# Helical minibinder variants against an acidic face of FtsY

The chemical problem at this site was to cover exposed hydrophobic side chains while accommodating the carboxylates around them. The target was FtsY, the signal recognition particle receptor, from Thermoproteaceae. Its helical surface presented phenylalanine, methionine and valine among aspartates and glutamates, which are costly to strip of water without a polar partner.

Target sequence: MFDKLKNAFKSLTNTIVNSITTTELSEDKLNEIRDELFMQLVESDVAVDVADAISNAIVNYLRGLKVPRFGDKESVIKNGIIDIMSKLFSDIPDVDFMSEVIRLLQMKKPVVLLFLGPNGYGKTTTIAKITHQLMKRGYTAVWAAADTYRAGAIEQLEGHATKLGVRVIKHGYGSDPAAVAYDAINHAKVRGIDYVMIDTAGRMHTDINLMNELSKIQRVSRPDLSIFIADALLGNEALDIAKYYSKYVKIDGLIVTKVDAYPKGGAILTFLYELKKPIYFLGVGQGYDDLRPFSKAEFFRQLIL

Starting minibinder, 73 residues: NEYLERIKRLHKKFKKLGSLLFLEVLQELIDRAIEAAIESGDEDDAEALEEYEELAEQVREAREEAKEAERRQ

Predicted starting complex, target first:
Amino acid sequence: MFDKLKNAFKSLTNTIVNSITTTELSEDKLNEIRDELFMQLVESDVAVDVADAISNAIVNYLRGLKVPRFGDKESVIKNGIIDIMSKLFSDIPDVDFMSEVIRLLQMKKPVVLLFLGPNGYGKTTTIAKITHQLMKRGYTAVWAAADTYRAGAIEQLEGHATKLGVRVIKHGYGSDPAAVAYDAINHAKVRGIDYVMIDTAGRMHTDINLMNELSKIQRVSRPDLSIFIADALLGNEALDIAKYYSKYVKIDGLIVTKVDAYPKGGAILTFLYELKKPIYFLGVGQGYDDLRPFSKAEFFRQLIL
Amino acid sequence: NEYLERIKRLHKKFKKLGSLLFLEVLQELIDRAIEAAIESGDEDDAEALEEYEELAEQVREAREEAKEAERRQ
């Protein structure tokens, strides 16, 4: 997982270890390291401006770097790179999703979770995976079938709901999605249900009618978290769509899907840097247990150590 | 002018590779540099602007050649 991005940082570390002695690196060598890292990051699906920021930050770190004459140079360099990456991304929060939604449940019931994103990005499956984790912890959930226009959308959601034993609130195709969301919330209030999961339309992102629809759902349902589902395989396209959504609806955080099929890895750095939102989970397979919590610290350690 | 020297280094590397990916990346870097030079209005940036525009034209031609080569495969 992330093999190409890992190899970029492994190559960087090896080059630094082999190049650095008791003397400082020349500007020519620093420029060589900068350019090579930049190229490898871009090859790993890191957006150009993010690759530029990372390569510059690392070279600035190297310009003043002193390593022990004796001891483990590699460990010093790796920890330094981790520190630089942590600082570069420090303005992005880490949120333990399960802890956060349990904390919110202590403040209000139901906790309302709105799921956003294009068709095919894994939104419905992600709803099922999160619900699976919540139910294993003893919490209850109900789903709102608010994708009321796409053929098969309600049936797809119901298929997952049957497997998990979860009720779906629906009105039928052509219904007002905001009304479905509202009814699901009222159902949860009456029945004492802990969580409402709202599945939404994901048709063409340039459709202003979709953005108005999603904005209405958000106003009516007043979700505690609005979550954008980003397909890792679609990289810059997924980023552009998320930015477009953000003009019309609030996005509190991301879940990045299809990571198990994504050897490059760089889109995760791009999403973090450009969107400045926490990533709650990585989708790492087709099973309901194939959802991993995301931590920036663990991610940087995984890339660099 | 460190950015100009970096773009010249990358241009030499990417032109030799012939990679459409890297040529598109180089075009993006040059476009950003052109925008920055126009906004600054500095005399040193005005000289660099002329070089950026020449590089942009060269990269555009290389990108079209790379696109044509990929279609023939």

Structures and outcomes alike were computed rather than measured, with each mutation's effect inferred from a model's rating of the interface.

At the start, the binder's first helix paired Arg6 with target Asp35 and Asp52, and Arg9 with target Asp35, while its Leu10 and Phe14 lay against target Asp35 and Met39, respectively. Along the second helix, binder Phe22, Val25, Glu28 and Leu29 together covered target Phe38, Met39, Glu43 and Val48, and binder Arg32 formed a salt bridge with target Asp49.

## 1. V25A and R32K

The model suggested that V25A with R32K left affinity far higher than before, and this mutant became the incumbent. On the second helix, binder Ala25 kept the valine's contacts with target Phe38 and Val48 and also reached Val42. Binder Lys32 preserved the salt bridge to target Asp49, and binder Arg6 gained hydrogen bonds to target Ser55 and Asn56, although it came near the like charge of target Arg34. The smaller, helix-favoring alanine may have let the binder settle closer, but this comparison could not separate the mutations.

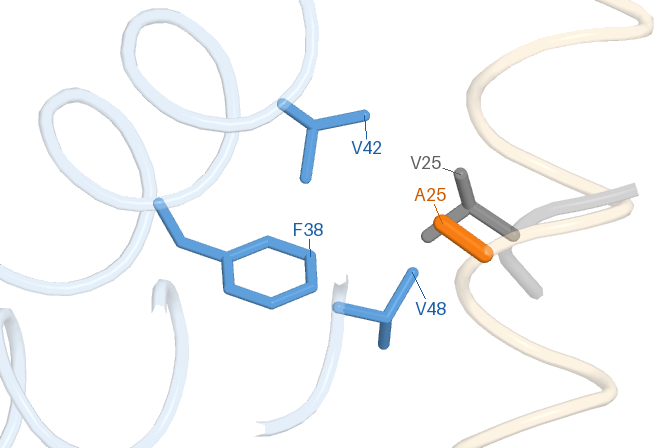
V25A beside target Phe38, Val42 and Val48, with the old side chain in gray, the new one in orange and target residues in blue. Each close-up shows one of several predicted models, with close polar atoms joined by dashes; the description keeps to bonds found in a majority of the models.

## 2. R9H and L21N

For the R9H and L21N mutant, the predicted verdict was a greatly impaired binder. On the first helix, Arg9 had rested against target Asn31 and formed a salt bridge with Asp35; histidine offered only a hydrogen bond to that aspartate. On the second, Leu21 had covered target Val42 and Glu43, whereas asparagine hydrogen-bonded to the Val42 backbone. Losing either the charge pair or the nonpolar cover could have been responsible, and new hydrogen bonds from binder Ser19 to target Glu43 evidently did not compensate.

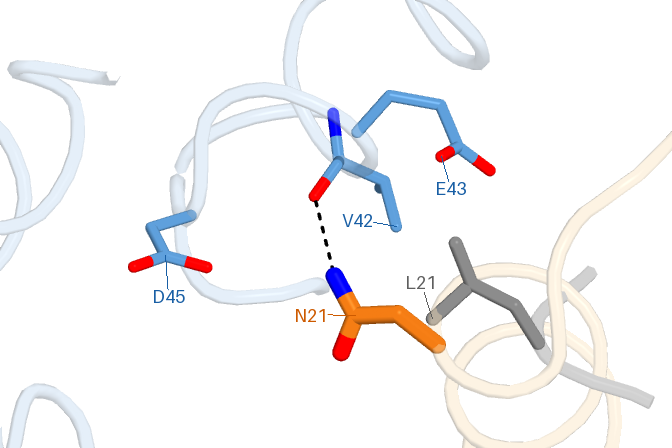
L21N shown with target Val42, Glu43 and Asp45.

## 3. L21H

When L21H was introduced alone, the computed verdict for binding was impairment. Binder His21 still touched target Val42 and hydrogen-bonded to its backbone, but both it and binder Phe22 lost their packing against target Glu43. Binder Ser19 again picked up a hydrogen bond to that glutamate. The likely reading was that this edge of the site suited leucine, which can lie along a glutamate's methylene groups, better than a polar ring.

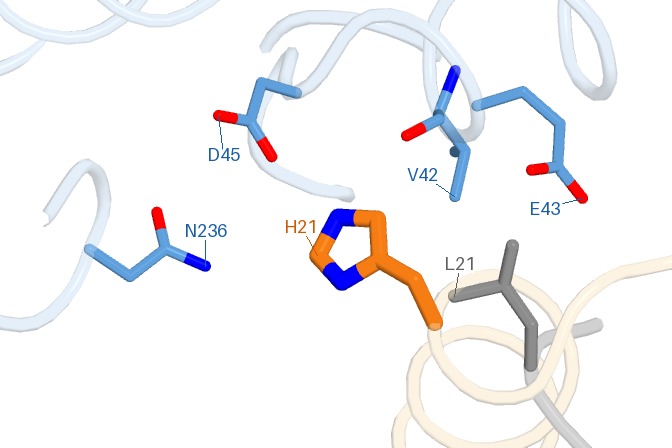
L21H shown with target Val42, Glu43, Asp45 and Asn236.

## 4. Y3R

On evaluation, Y3R was predicted to bind more strongly than the incumbent, and it was carried forward. Tyr3, near the start of the binder's first helix, had only grazed target Asp52. Arginine made no persistent contact, and binder Arg6 lost its hydrogen bond to target Asn56, so the contacts did not explain the gain. Longer-range attraction to the acidic surface was one possibility.

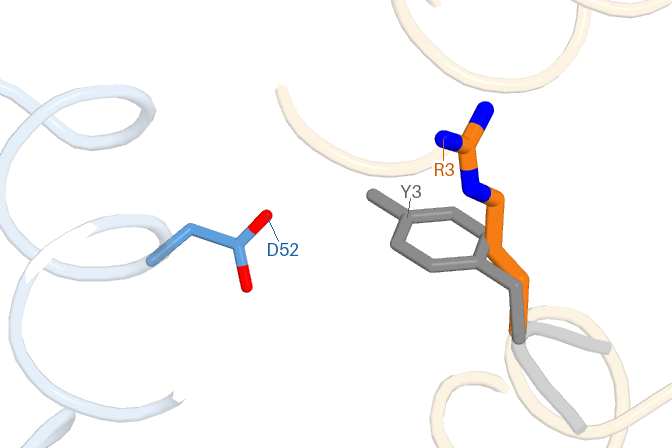
Y3R shown with target Asp52.

## 5. R6K and F22V

According to the model, R6K with F22V left affinity far lower than before. Binder Arg6 had lain against target Arg34, bridged Asp35 and Asp52, and hydrogen-bonded to Ser55. Lysine, lacking the broad guanidinium group, kept only the salt bridge to target Asp52. On the second helix, Val22 still met target Met39 and Glu43 but lost the phenylalanine's contact with Val42. Both helices thus gave something up, and the blame could not be apportioned.

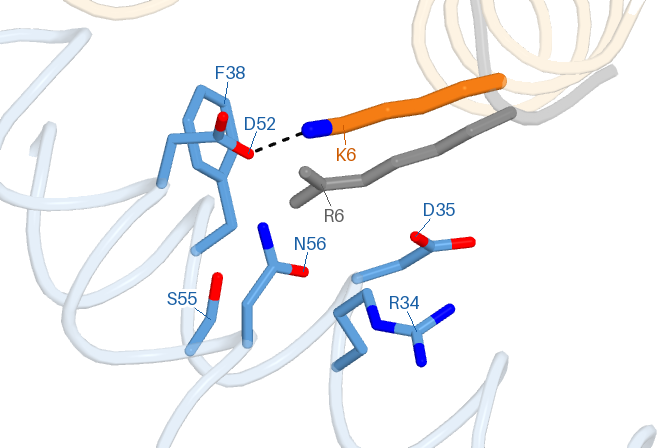
R6K shown with target Arg34, Asp35, Asp52, Ser55 and their neighbors.

## 6. L21H and F22Q

The mutant combining L21H and F22Q was judged a severely impaired binder in the prediction. The model could not place it reliably on the target, so no new contacts could be read. In the incumbent, binder Leu21 and Phe22 had together covered target Met39, Val42 and Glu43. Making both polar plausibly removed too much hydrophobic surface, though L21H had already been unfavorable alone and glutamine's own share was uncertain.

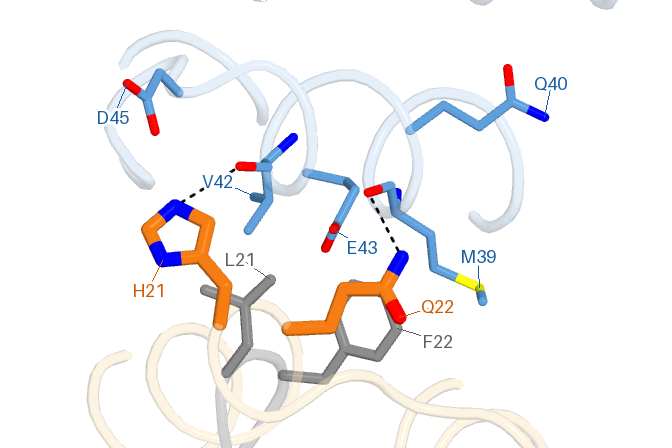
F22Q and L21H shown with target Met39, Gln40, Val42, Glu43 and Asp45.

## 7. K32R

With K32R introduced, the expected verdict for binding was essentially no change, and the incumbent kept its lysine. In the incumbent's model, binder Lys32 now simply rested against target Asp49. Arginine added a salt bridge there, but binder Glu28 also came close to the same carboxylate, perhaps offsetting it. Since restoring the original residue made so little difference, V25A probably accounted for the first mutant's gain.

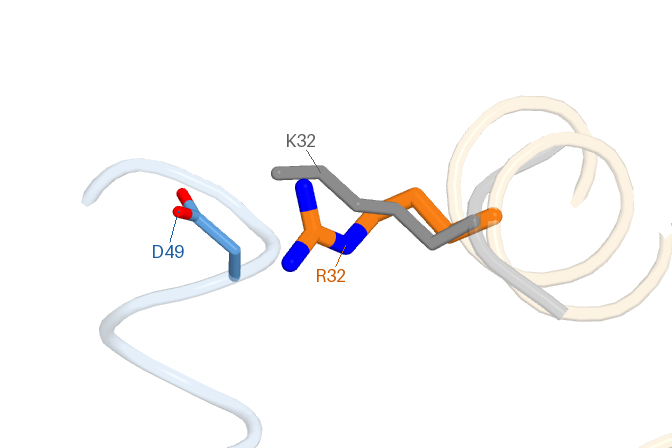
K32R shown with target Asp49.

## 8. F14Y and K32H

Evaluated together, F14Y and K32H gave much weaker modelled binding than the incumbent. On the first helix, Phe14 had contacted both target Phe38 and Met39, but tyrosine retained only Met39. Binder His32 touched target Asp49 as lysine had, though it would be mostly uncharged. A hydroxyl poorly suited to the hydrophobic patch, a lost positive charge near an aspartate, or both could have explained the drop.

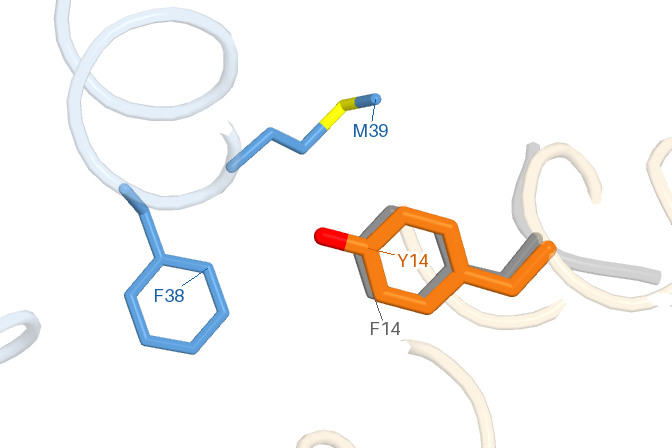
F14Y shown with target Phe38 and Met39.

## 9. R6F and F22L

The model suggested that R6F with F22L raised affinity, and this mutant became the incumbent. Binder Phe6 gave up arginine's salt bridges and hydrogen bond and instead lay against target Arg34, Asp35 and Phe38. Target Asp52 found a new partner in binder Arg3, while binder Arg9 added a hydrogen bond to target Asn31 and packing against Asp35. Binder Leu22 kept phenylalanine's contacts with target Met39, Val42 and Glu43, although its neighbor Leu21 lost touch with that valine.

The ring at position 6 may have extended the hydrophobic interface and relieved repulsion from target Arg34, while other arginines satisfied the aspartates. A contribution from Leu22 could not be excluded.

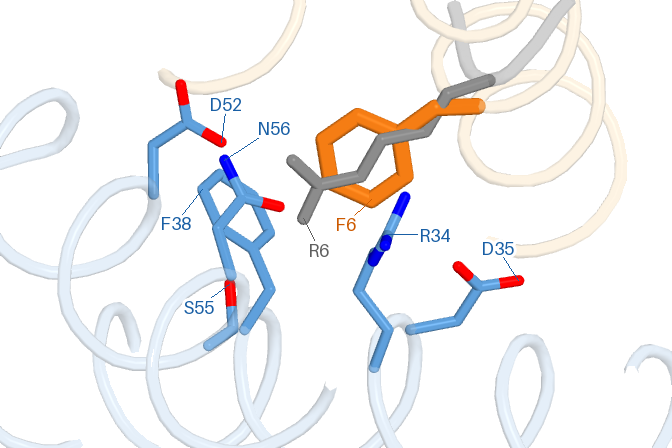
R6F shown with target Arg34, Asp35, Phe38, Asp52 and their neighbors.

## 10. F6R and L49I

For F6R with L49I, the computed verdict was an impaired binder. Binder Arg6 recovered its polar contacts with target Asp35, Asp52 and Ser55, along with its proximity to the positive Arg34. The contacts that binder Arg3 and Arg9 had just gained disappeared. Binder position 49, on the third helix, had no lasting contact with the target as either residue. This pointed to phenylalanine as the better choice at position 6, although isoleucine might have affected the binder's own fold.

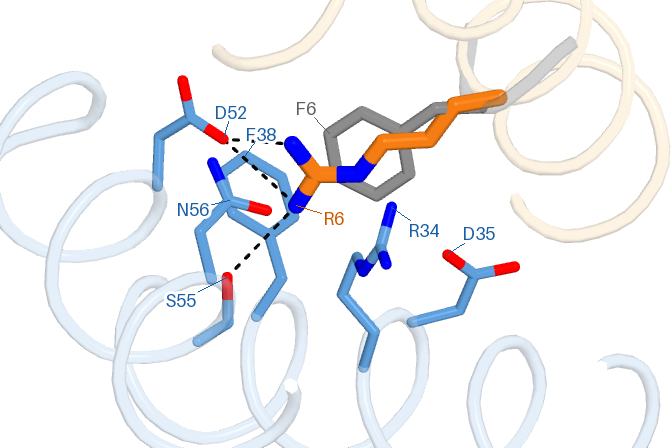
F6R shown with target Arg34, Asp35, Phe38, Asp52, Ser55 and Asn56.

## 11. R3A and F6W

Once R3A and F6W were introduced, the prediction was for impaired binding. Binder Ala3 could not keep the salt bridge to target Asp52. Binder Trp6 contacted target Arg34, Phe38 and Asp52 and hydrogen-bonded to Asp35. Nearby, binder Lys13 switched its salt bridge from target Glu36 to Asp35, and binder Arg9 lost its hydrogen bond to target Asn31. Setting a bulky ring against target Asp52 while removing its countercharge may have been costly, but neither mutation was tested alone.

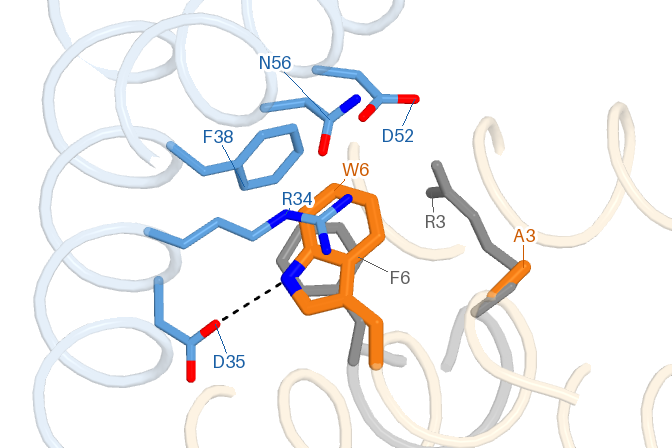
F6W and R3A shown with target Arg34, Asp35, Phe38, Asp52 and Asn56.

## 12. L10N and A25R

On evaluation, L10N with A25R was expected to bind far more weakly than the incumbent. No dependable bound arrangement emerged, leaving only the old contacts to reason from. Binder Leu10 had lain against target Asp35 and Phe38, and binder Ala25 against target Val42. Asparagine would have removed nonpolar surface from the first helix, and arginine would have put bulk and charge where a methyl group had fitted on the second. Either might have disrupted the interface.

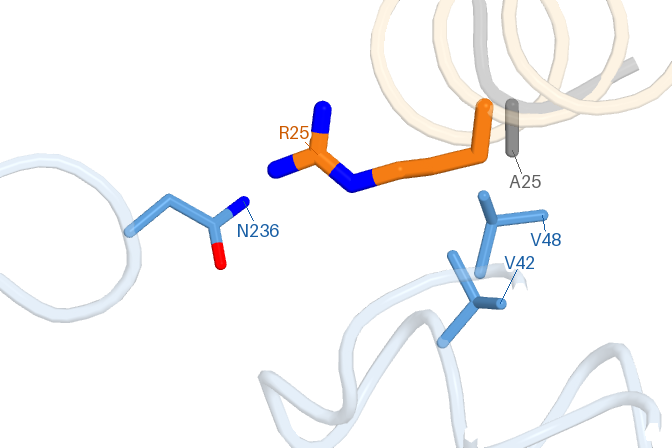
A25R shown with target Val42, Val48 and Asn236.

## 13. R9K and L17W

The model indicated that R9K with L17W left affinity much lower than before, and it could not settle on a complex. Binder Arg9 had engaged target Asn31 and Asp35 together, an arrangement that lysine might struggle to reproduce despite its equal charge. Farther along the first helix, Leu17 had only brushed target Met39, and tryptophan may have been too large there. Both explanations remained conjectures.

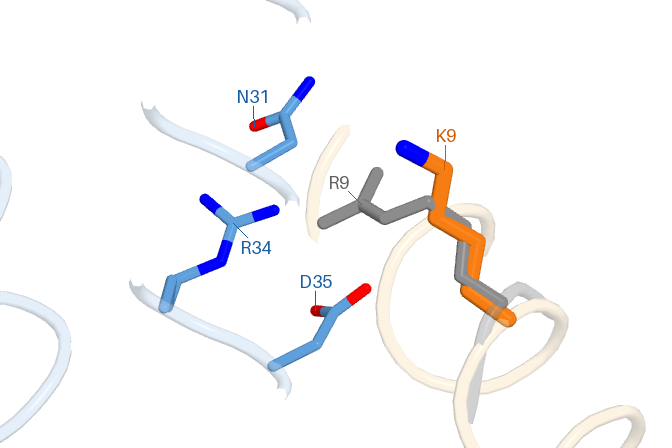
R9K shown with target Asn31, Arg34 and Asp35.

## 14. F14H and L21K

For F14H with L21K, the predicted verdict was a greatly impaired binder. Binder His14, like tyrosine before it, kept target Met39 but lost Phe38. Binder Lys21 lay along target Val42 and Glu43 and formed a salt bridge with Asp45, but also approached the like charge of target Lys264. Elsewhere, binder Arg9 lost its hydrogen bond to target Asn31, and binder Lys13 its salt bridge to target Glu36. The result fitted a preference for nonpolar residues at both mutated positions without showing which mattered more.

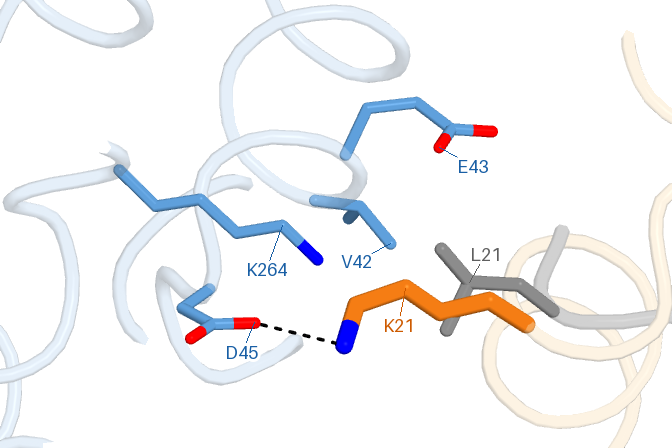
L21K shown with target Val42, Glu43, Asp45 and Lys264.

## The best design and what the target favored

The best design was mutant 9, carrying Y3R, R6F, F22L, V25A and R32K. Its interface was confidently modelled, and its predicted binding was far better than that of the start.

Final sequence: NERLEFIKRLHKKFKKLGSLLLLEALQELIDKAIEAAIESGDEDDAEALEEYEELAEQVREAREEAKEAERRQ

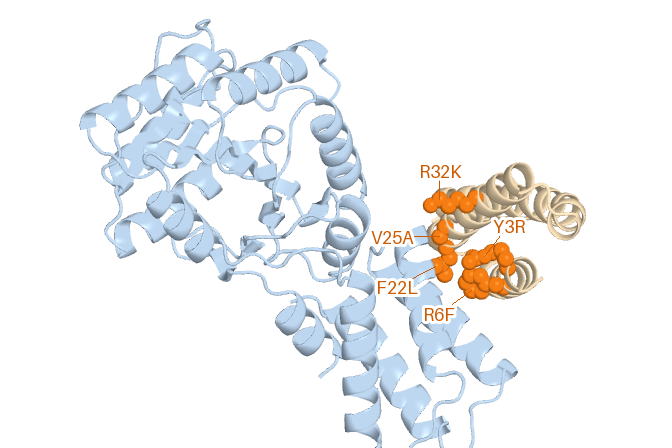
The whole final complex, with the target in pale blue, the binder in pale orange and side chains that differ from the start as orange spheres.

The predictions favored a hydrophobic center over target Phe38, Met39, Val42 and Val48, supplied by binder Phe6, Leu10 and Phe14 on one helix and Leu22, Ala25 and Leu29 on the other. Size appeared to matter, with phenylalanine at binder position 6, a small residue at 25, and enough reach at 22 to meet target Val42. At the edge, against target Glu43, binder position 21 did better with leucine than with histidine.

They also favored positive charge around that center: binder Arg3 by target Asp52, binder Arg9 by target Asn31 and Asp35, and binder Lys13, which was never varied, by target Glu36. Lysine and arginine served about equally at binder position 32.

What the predictions disfavored, mostly on the evidence of paired mutations, was added polarity at binder positions 10, 14, 21 and 22, a large charged residue at 25, and loss of the arginines at 3 and 9. A new hydrogen bond or salt bridge was generally a poor trade when it came at the expense of nonpolar cover.